Biochemist: What stands out at this site on the ABM domain-containing protein from the FCB group?

Structural biologist: A glutamine on a target helix, surrounded by residues of the starting nanobody. All structures and binding effects here are computational predictions, with no experimental measurements behind them.

Biochemist: I'll number each chain sequentially, without an antibody scheme.

The target: MAYLRTTVARWDMDLFSPEAEEIFRRIGTEGVQVFRRQPGFVRYRLMRADASTTVAVAEWESEALGLAGAQNFRAWLGESGIMDHLTLETRAGDLVAAS

The starting nanobody: QVQLVESGGGLVQSGDSLRLSCTASGRTVPYLFVGWYRQAPGKRRELVADINIYGAKRYADSVKGRFTISRDNTKDTVYLQMNSLKPEDTAVYYCNAEFSPTSRYYWGKGTQVTVSS

A model of the two together, with the target as the first chain:
């Protein structure tokens, strides 16, 4: 059963700043490669919801693969220093409908 | 409200072992995953090890073979066994956990580990 993780991040910076734009570029390049290397990765979308909040959705082929993938991505967030700038809240579950 | 409490830190000599504990208070449900991070003065907080509810474990390259993460099935406690400690392992060690799909990530206050040569 396909599995989705939705993560709300609250940031300690203005997400319209040049600092934030560089972070988004790193996520879109380095971060996406972390996902692409993971078994069961399907897709990732990152949204800037307002000046201090992002929402991400990651889709996986299964819950077990999704949890392992989330662990790897969080390790990258730590190594990259991005983890120091945010707090996360996650909601996850089975994909029950899609187009 | 969940509180994560780290314990087991201290001052030890190079080559010694320590075991850190991370205990969650205020919750009775298992974690989805728990990680140990460390931060040395002037450095970024880095992942040391983590474990998820399916038992998948991961280690930073710098600690592989020396550190082991485990959990106590009878308690909401996660351990970090640190063997063959080196001066470069000196840091404040923090645990971080996710307990439910609807909860925030939680951080403990940290426990100091100091390894003298």

What does the first step, Tyr54Pro/Arg104Asp/Tyr105Leu, do?

Structural biologist: Edited residues are always the nanobody's, and their partners the target's. Tyr54 in CDR2 hydrogen-bonds to Glu63 and lies against Ala64 and Leu67. In CDR3, Arg104 forms a salt bridge with Glu89, and Tyr105 touches Arg74 and Leu88. The step is computed to be unfavorable, with no reliable placement of the nanobody. Losing two rings and putting an acid near Glu89 could each contribute.

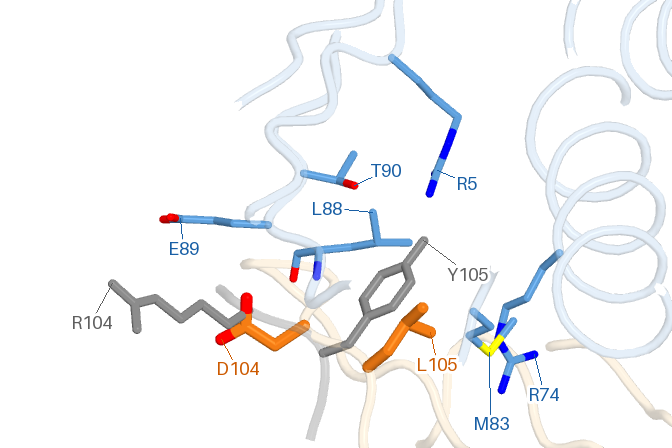
Tyr105Leu and Arg104Asp near target Arg74, Leu88 and Glu89, with old side chains gray, new ones orange and target residues blue. Dashes in these pictures mark polar contacts in a single prediction; a bond that most other predictions lack is treated as absent in the text.

Biochemist: And Asn52Tyr/Pro101Phe/Arg104Lys?

Structural biologist: Asn52 in CDR2 hydrogen-bonds to that glutamine, Gln71, while Pro101 in CDR3 touches Ala92 and Arg104 pairs with Glu89. This is predicted to diminish binding, and the docking is uncertain. Lysine keeps the charge, so the bulky new rings may be responsible.

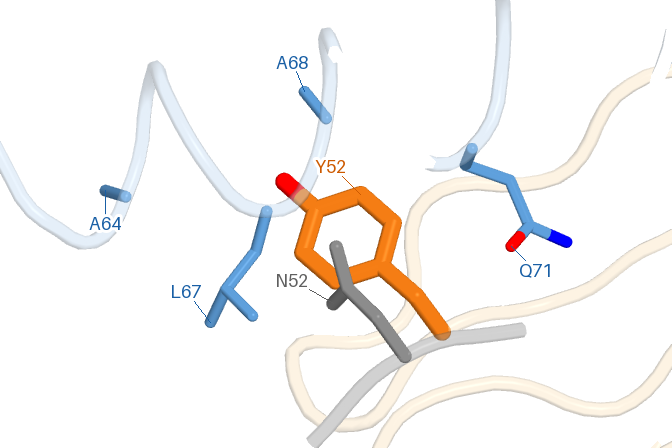
Asn52Tyr beside target Leu67, Ala68 and Gln71.

Biochemist: What about Ile53Leu/Tyr54Ile/Asn96Gly?

Structural biologist: Ile53 grazes Leu67, Tyr54 bonds to Glu63, and Asn96 in CDR3 hydrogen-bonds to Arg74. The combination is computed to be unfavorable. No dependable arrangement emerges, perhaps because two hydrogen-bonding side chains disappear together.

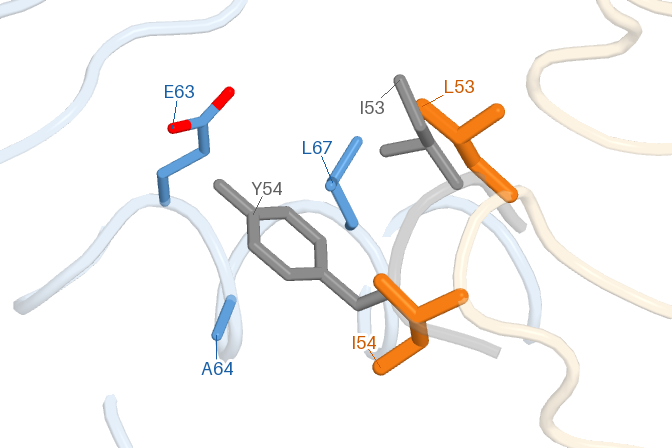
Tyr54Ile and Ile53Leu near target Glu63, Ala64 and Leu67.

Biochemist: Arg58Ile by itself?

Structural biologist: Arg58 in CDR2 rests on Gln71 and Asn72, hydrogen-bonding to the former's backbone and to the latter. The edit is predicted to boost binding greatly, giving the best design so far. Isoleucine covers both residues without those bonds. Three framework residues gain contacts: Tyr37 with target Gly78, Arg45 with Asp84 and Leu47 with the Glu79 backbone. The nanobody's Tyr105 leaves Arg74. A compact hydrophobic side chain probably lets the framework settle closer.

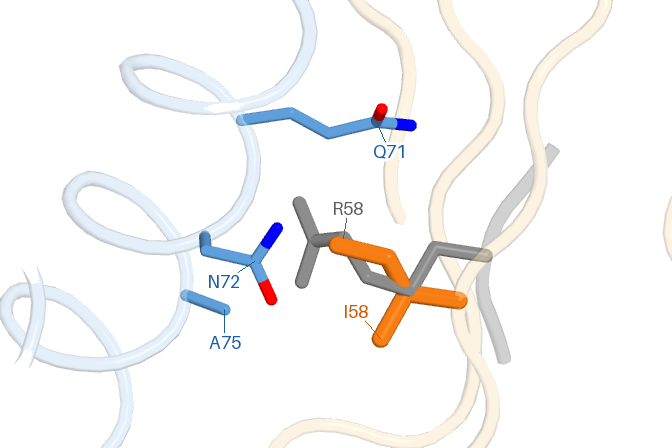
Arg58Ile beside target Gln71, Asn72 and Ala75.

Biochemist: Carrying Ile58 forward, what comes of Asn52Ser/Ala56Val/Tyr105Met?

Structural biologist: Asn52 and the backbone of Ala56, in CDR2, hydrogen-bond to Gln71, and Tyr105 now sits on Met83, Leu86 and Leu88. Predicted binding is about unchanged, so the edits are dropped. Serine hardly reaches Gln71, valine keeps the backbone bond, and methionine covers the same patch while adding a backbone bond to Leu88. Gains and losses may cancel.

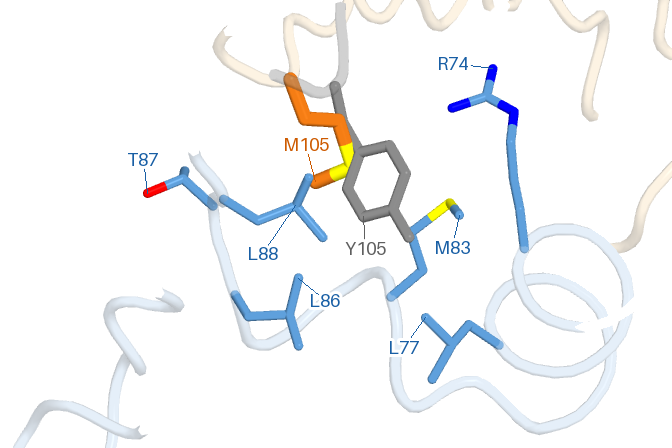
Tyr105Met near target Met83, Leu86 and Leu88.

Biochemist: And Tyr105Met alone?

Structural biologist: Starting again from tyrosine on that hydrophobic patch, the edit is computed to be neutral and isn't kept. Methionine retains all three partners and bonds to the Leu88 backbone, while nanobody Leu47 loses its bond to Glu79. The patch seems to accept either side chain.

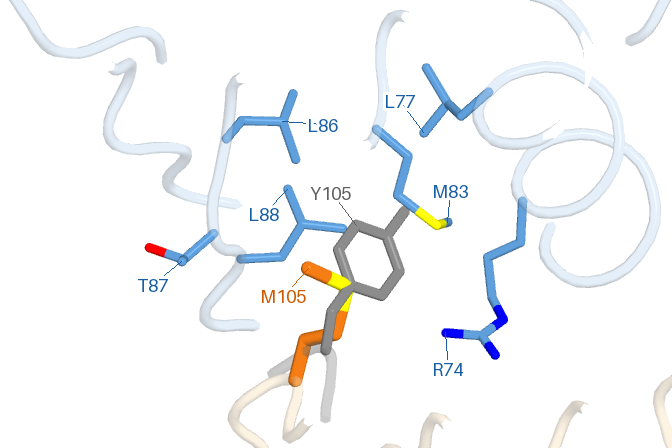
Tyr105Met with target Leu77, Met83, Leu86 and Leu88.

Biochemist: How does Leu32Arg/Tyr54Phe/Ser103Asn fare?

Structural biologist: Leu32 in CDR1 touches Leu67, Tyr54 bonds to Glu63, and Ser103 in CDR3 bonds to Thr90. Together the edits are predicted to diminish binding. Asn103 engages Thr90 and Arg91, but Arg32 approaches the target's positive Arg5, and Phe54 keeps its packing without the hydrogen bond. Repulsion and the missing hydroxyl are both plausible causes.

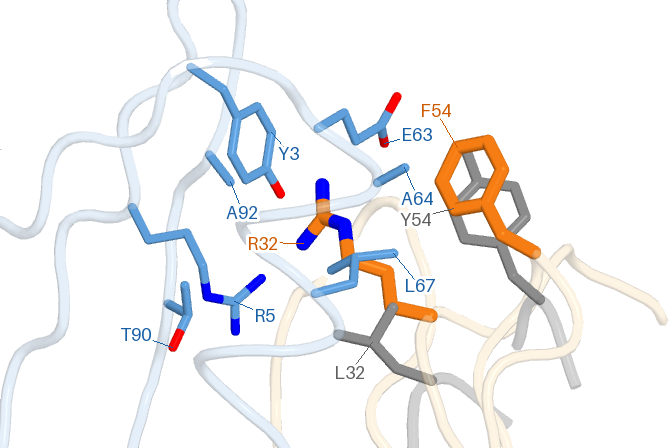
Tyr54Phe and Leu32Arg near target Arg5, Glu63 and Leu67.

Biochemist: What does Ile58Phe do?

Structural biologist: Ile58 lies against Gln71 and Asn72. The swap is computed to be strongly unfavorable, leaving the nanobody's position unresolved. A rigid ring may be too broad to fit against this helix.

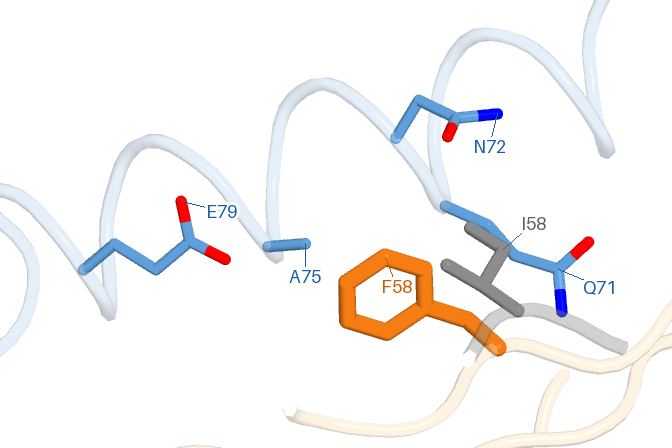
Ile58Phe near target Gln71, Asn72 and Ala75.

Biochemist: Take Gly35Arg/Ser103Lys/Tyr105Phe.

Structural biologist: Gly35 in CDR1 just brushes Arg74, Ser103 bonds to Thr90, and Tyr105 covers the hydrophobic patch. This is predicted to diminish binding sharply, with no trustworthy complex. Arg35 could crowd and repel the target's Arg74, though its effect isn't isolated.

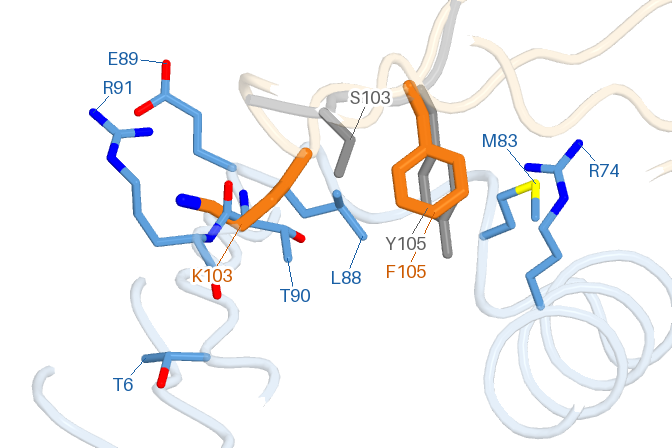
Ser103Lys and Tyr105Phe near target Met83, Leu88 and Thr90, with the variant laid onto the earlier design's pose.

Biochemist: And Phe33Leu/Ala56Leu/Ser103Lys?

Structural biologist: Phe33 in CDR1 spans Leu67, Ala70, Gln71 and Arg74, while Ala56 bonds to Gln71 and Ser103 to Thr90. The step is computed to be unfavorable. Leu56 adds Ala68 and Lys103 pairs with Glu63, but Leu33 keeps only Gln71 and Arg74. The nanobody shifts and its framework contacts rearrange, so the ring may help hold it in register.

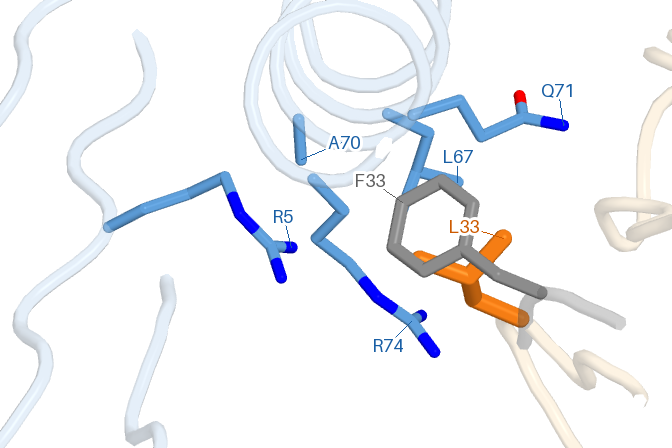
Phe33Leu beside target Leu67, Ala70, Gln71 and Arg74.

Biochemist: What happens with Phe33Leu/Gly35Leu/Ser103Thr?

Structural biologist: The old residues provide that broad helix contact, a light touch on Arg74 and the Thr90 bond, respectively. Replacing them is predicted to diminish binding. Leu35 meets Arg74, but Leu33 retains only Gln71 and Thr103 loses the bond. The nanobody again moves and sheds framework contacts, which fits a role for Phe33 without proving it.

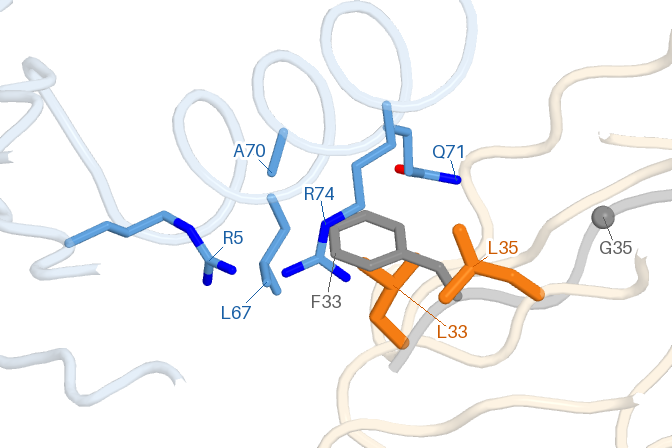
Phe33Leu and Gly35Leu near target Leu67, Gln71 and Arg74.

Biochemist: How about Thr102Asp/Ser103Pro/Tyr105Met, all in CDR3?

Structural biologist: Thr102 skims the strand from Glu89 to Arg91, Ser103 bonds to Thr90, and Tyr105 covers its patch. Predicted binding holds about level, and nothing is carried forward. Asp102 has no lasting partner and Met105 keeps only Leu88, but Pro103 lies along the strand. Backbone bonds to Thr90 and Leu88 may offset the losses.

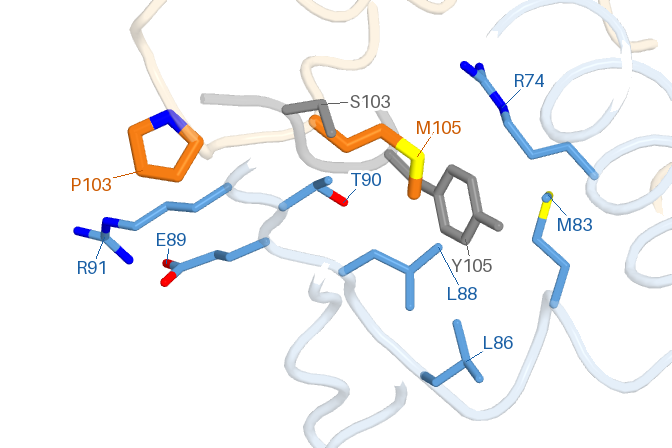
Tyr105Met and Ser103Pro near target Leu88, Glu89 and Thr90.

Biochemist: And Gly35Leu/Ile51Ala/Tyr105Val?

Structural biologist: Gly35 grazes Arg74, Ile51 in CDR2 grazes Gln71, and Tyr105 rests on Met83, Leu86 and Leu88. The result is computed to be highly unfavorable, with no clear binding mode. Valine may be too short for the patch, and the other edits could disturb the nanobody's own packing.

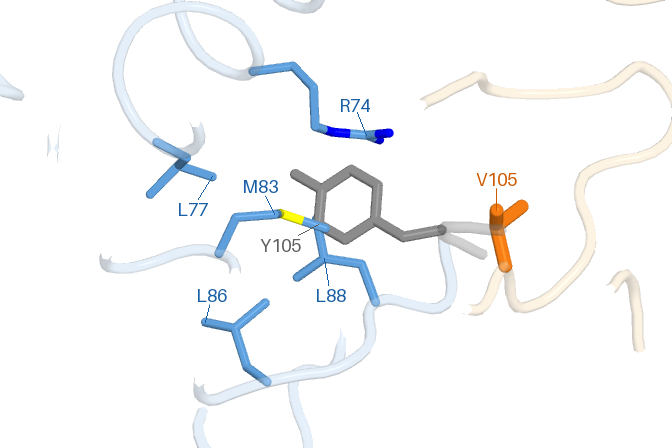
Tyr105Val near target Met83, Leu86 and Leu88.

Biochemist: What does Ile58Trp give?

Structural biologist: It replaces the isoleucine on Gln71 and Asn72, and is predicted to diminish binding severely. The nanobody cannot be placed with confidence. As with phenylalanine, the likely explanation is too little room for a ring.

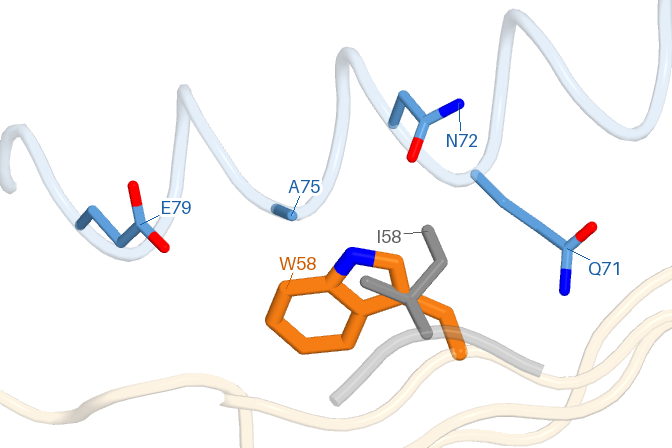
Ile58Trp near target Gln71, Asn72 and Glu79.

Biochemist: And Tyr54Trp?

Structural biologist: Tyr54 bonds to Glu63 while touching Ala64 and Leu67. The edit is computed to be unfavorable. Tryptophan still meets Glu63 and Leu67 but loses Ala64 and the hydrogen bond, suggesting that tyrosine's shape and hydroxyl suit this spot.

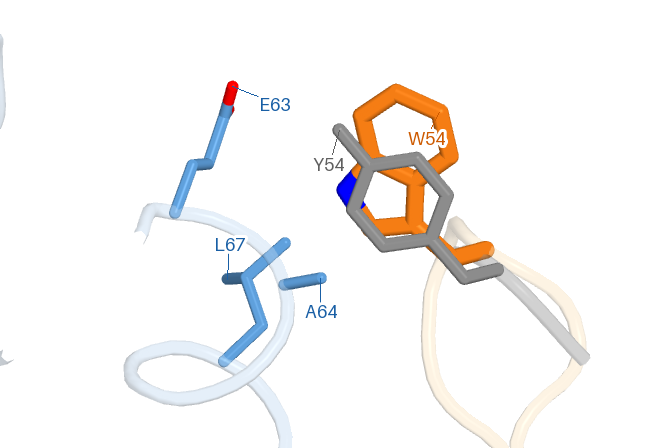
Tyr54Trp beside target Glu63, Ala64 and Leu67.

Biochemist: What of Ala56Val/Ser103Asp/Arg104Asn?

Structural biologist: Ala56 bonds to Gln71, Ser103 bonds to Thr90, and Arg104 by now only brushes Leu88. This step is predicted to boost binding and becomes the best design so far. Val56 keeps the backbone bond, Asp103 lightly touches Leu88 and Glu89, and Asn104 rests on Thr87. The nanobody's Thr102 gains Leu88. CDR3 may sit better along the strand, but no single edit can take the credit.

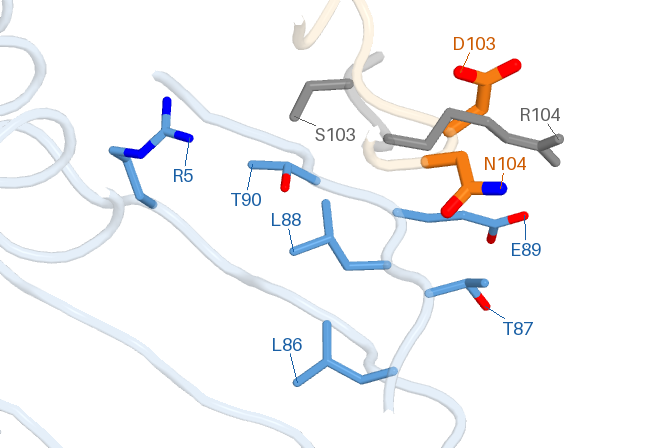
Arg104Asn and Ser103Asp near target Thr87, Leu88 and Glu89.

Biochemist: With those three kept, what does Ile58Val do?

Structural biologist: Ile58 still covers Gln71 and Asn72. Shortening it is computed to be very unfavorable. Valine reaches only Gln71, and framework contacts with target Gly78 and Glu79 are lost. Isoleucine's extra carbon apparently helps seat the wider interface.

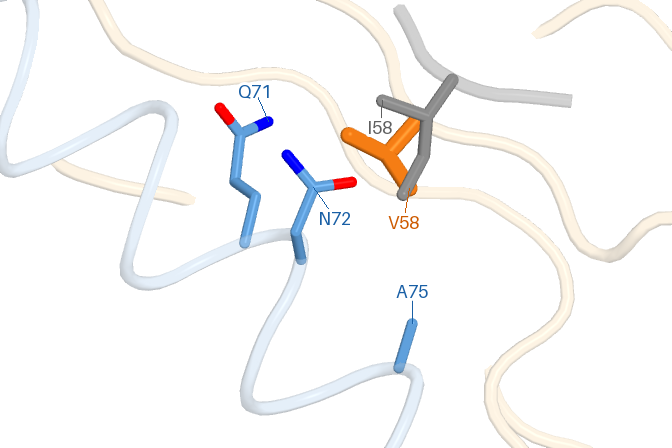
Ile58Val beside target Gln71, Asn72 and Ala75.

Biochemist: And Val29Phe/Asn52Ser/Asp103Pro?

Structural biologist: Val29 in CDR1 has no consistent partner, Asn52 bonds to Gln71, and Asp103 skims Leu88 and Glu89. The set is predicted to diminish binding greatly, and the geometry is left uncertain. Ser52 and Pro103 each appear in earlier neutral steps, so the contacts don't explain this.

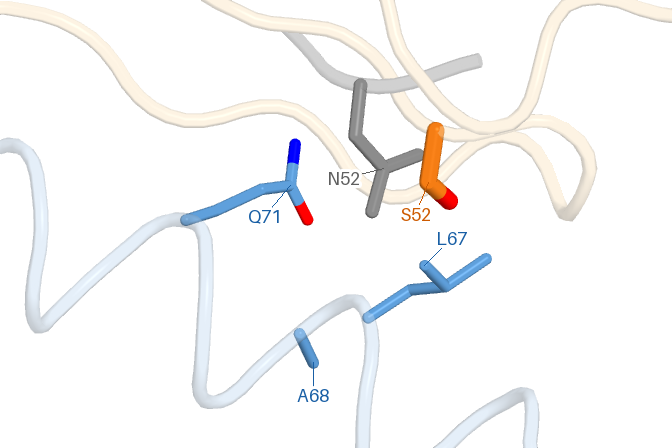
Asn52Ser near target Leu67, Ala68 and Gln71.

Biochemist: How does Val34Ala/Asn104Leu/Tyr105Met compare?

Structural biologist: Val34 in CDR1 grazes Arg74, Asn104 touches Thr87, and Tyr105 covers its patch. The step is computed to be unfavorable. Ala34 loses contact, Leu104 moves to Glu89, and Met105 holds only Leu88. The nanobody's Thr102 also leaves Leu88, so CDR3 may be slipping along the strand.

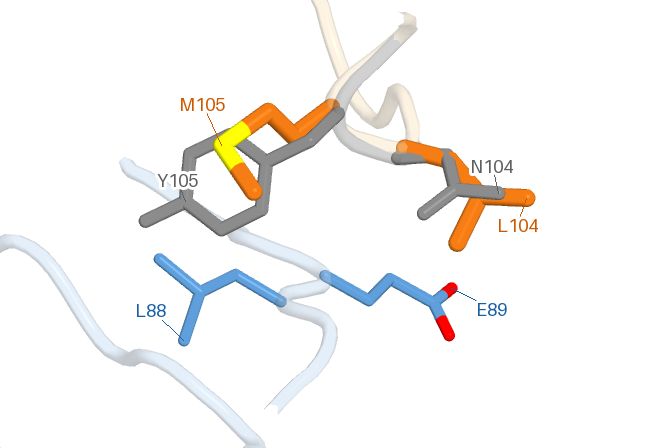
Tyr105Met and Asn104Leu near target Leu88 and Glu89, with the old binder laid onto the new pose.

Biochemist: Which design is best overall?

Structural biologist: The one carrying Ala56Val/Arg58Ile/Ser103Asp/Arg104Asn. It is predicted to bind far better than the start, with moderate confidence in the interface.

Its sequence: QVQLVESGGGLVQSGDSLRLSCTASGRTVPYLFVGWYRQAPGKRRELVADINIYGVKIYADSVKGRFTISRDNTKDTVYLQMNSLKPEDTAVYYCNAEFSPTDNYYWGKGTQVTVSS

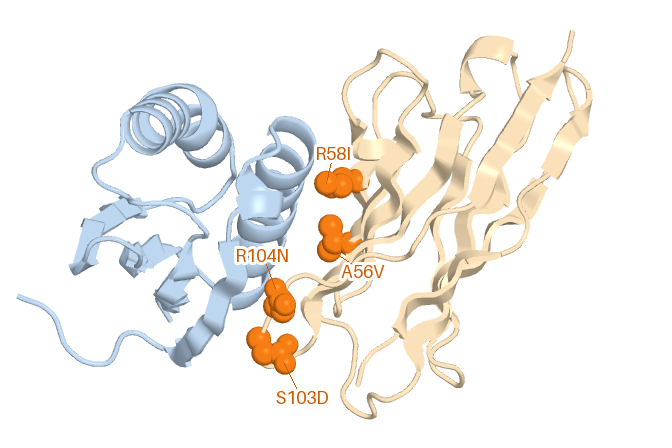
The whole final complex, with the target pale blue, the binder pale orange and side chains that differ from the start as orange spheres.

Biochemist: So what does this target want from a binder?

Structural biologist: The predictions favor surrounding target Gln71 with Phe33's ring, hydrogen bonds from Asp50, Asn52 and the backbone at 56, and above all isoleucine at 58, which outperforms arginine, valine and both rings tried. They favor tyrosine at 54 for target Glu63. In the model, Asp50 and Glu98 supply negative charge to target Arg74, and framework Tyr37, Arg45 and Leu47 hold target Gly78, Glu79 and Asp84.

In CDR3, they favor tyrosine or methionine at 105 over the target's hydrophobic patch, with Asp103 and Asn104 supported only together with Val56. They argue against changing the size of residue 58 and, less firmly because those edits come in groups, against shrinking Phe33, enlarging Gly35 or placing positive charge near the target's Arg5 and Arg74.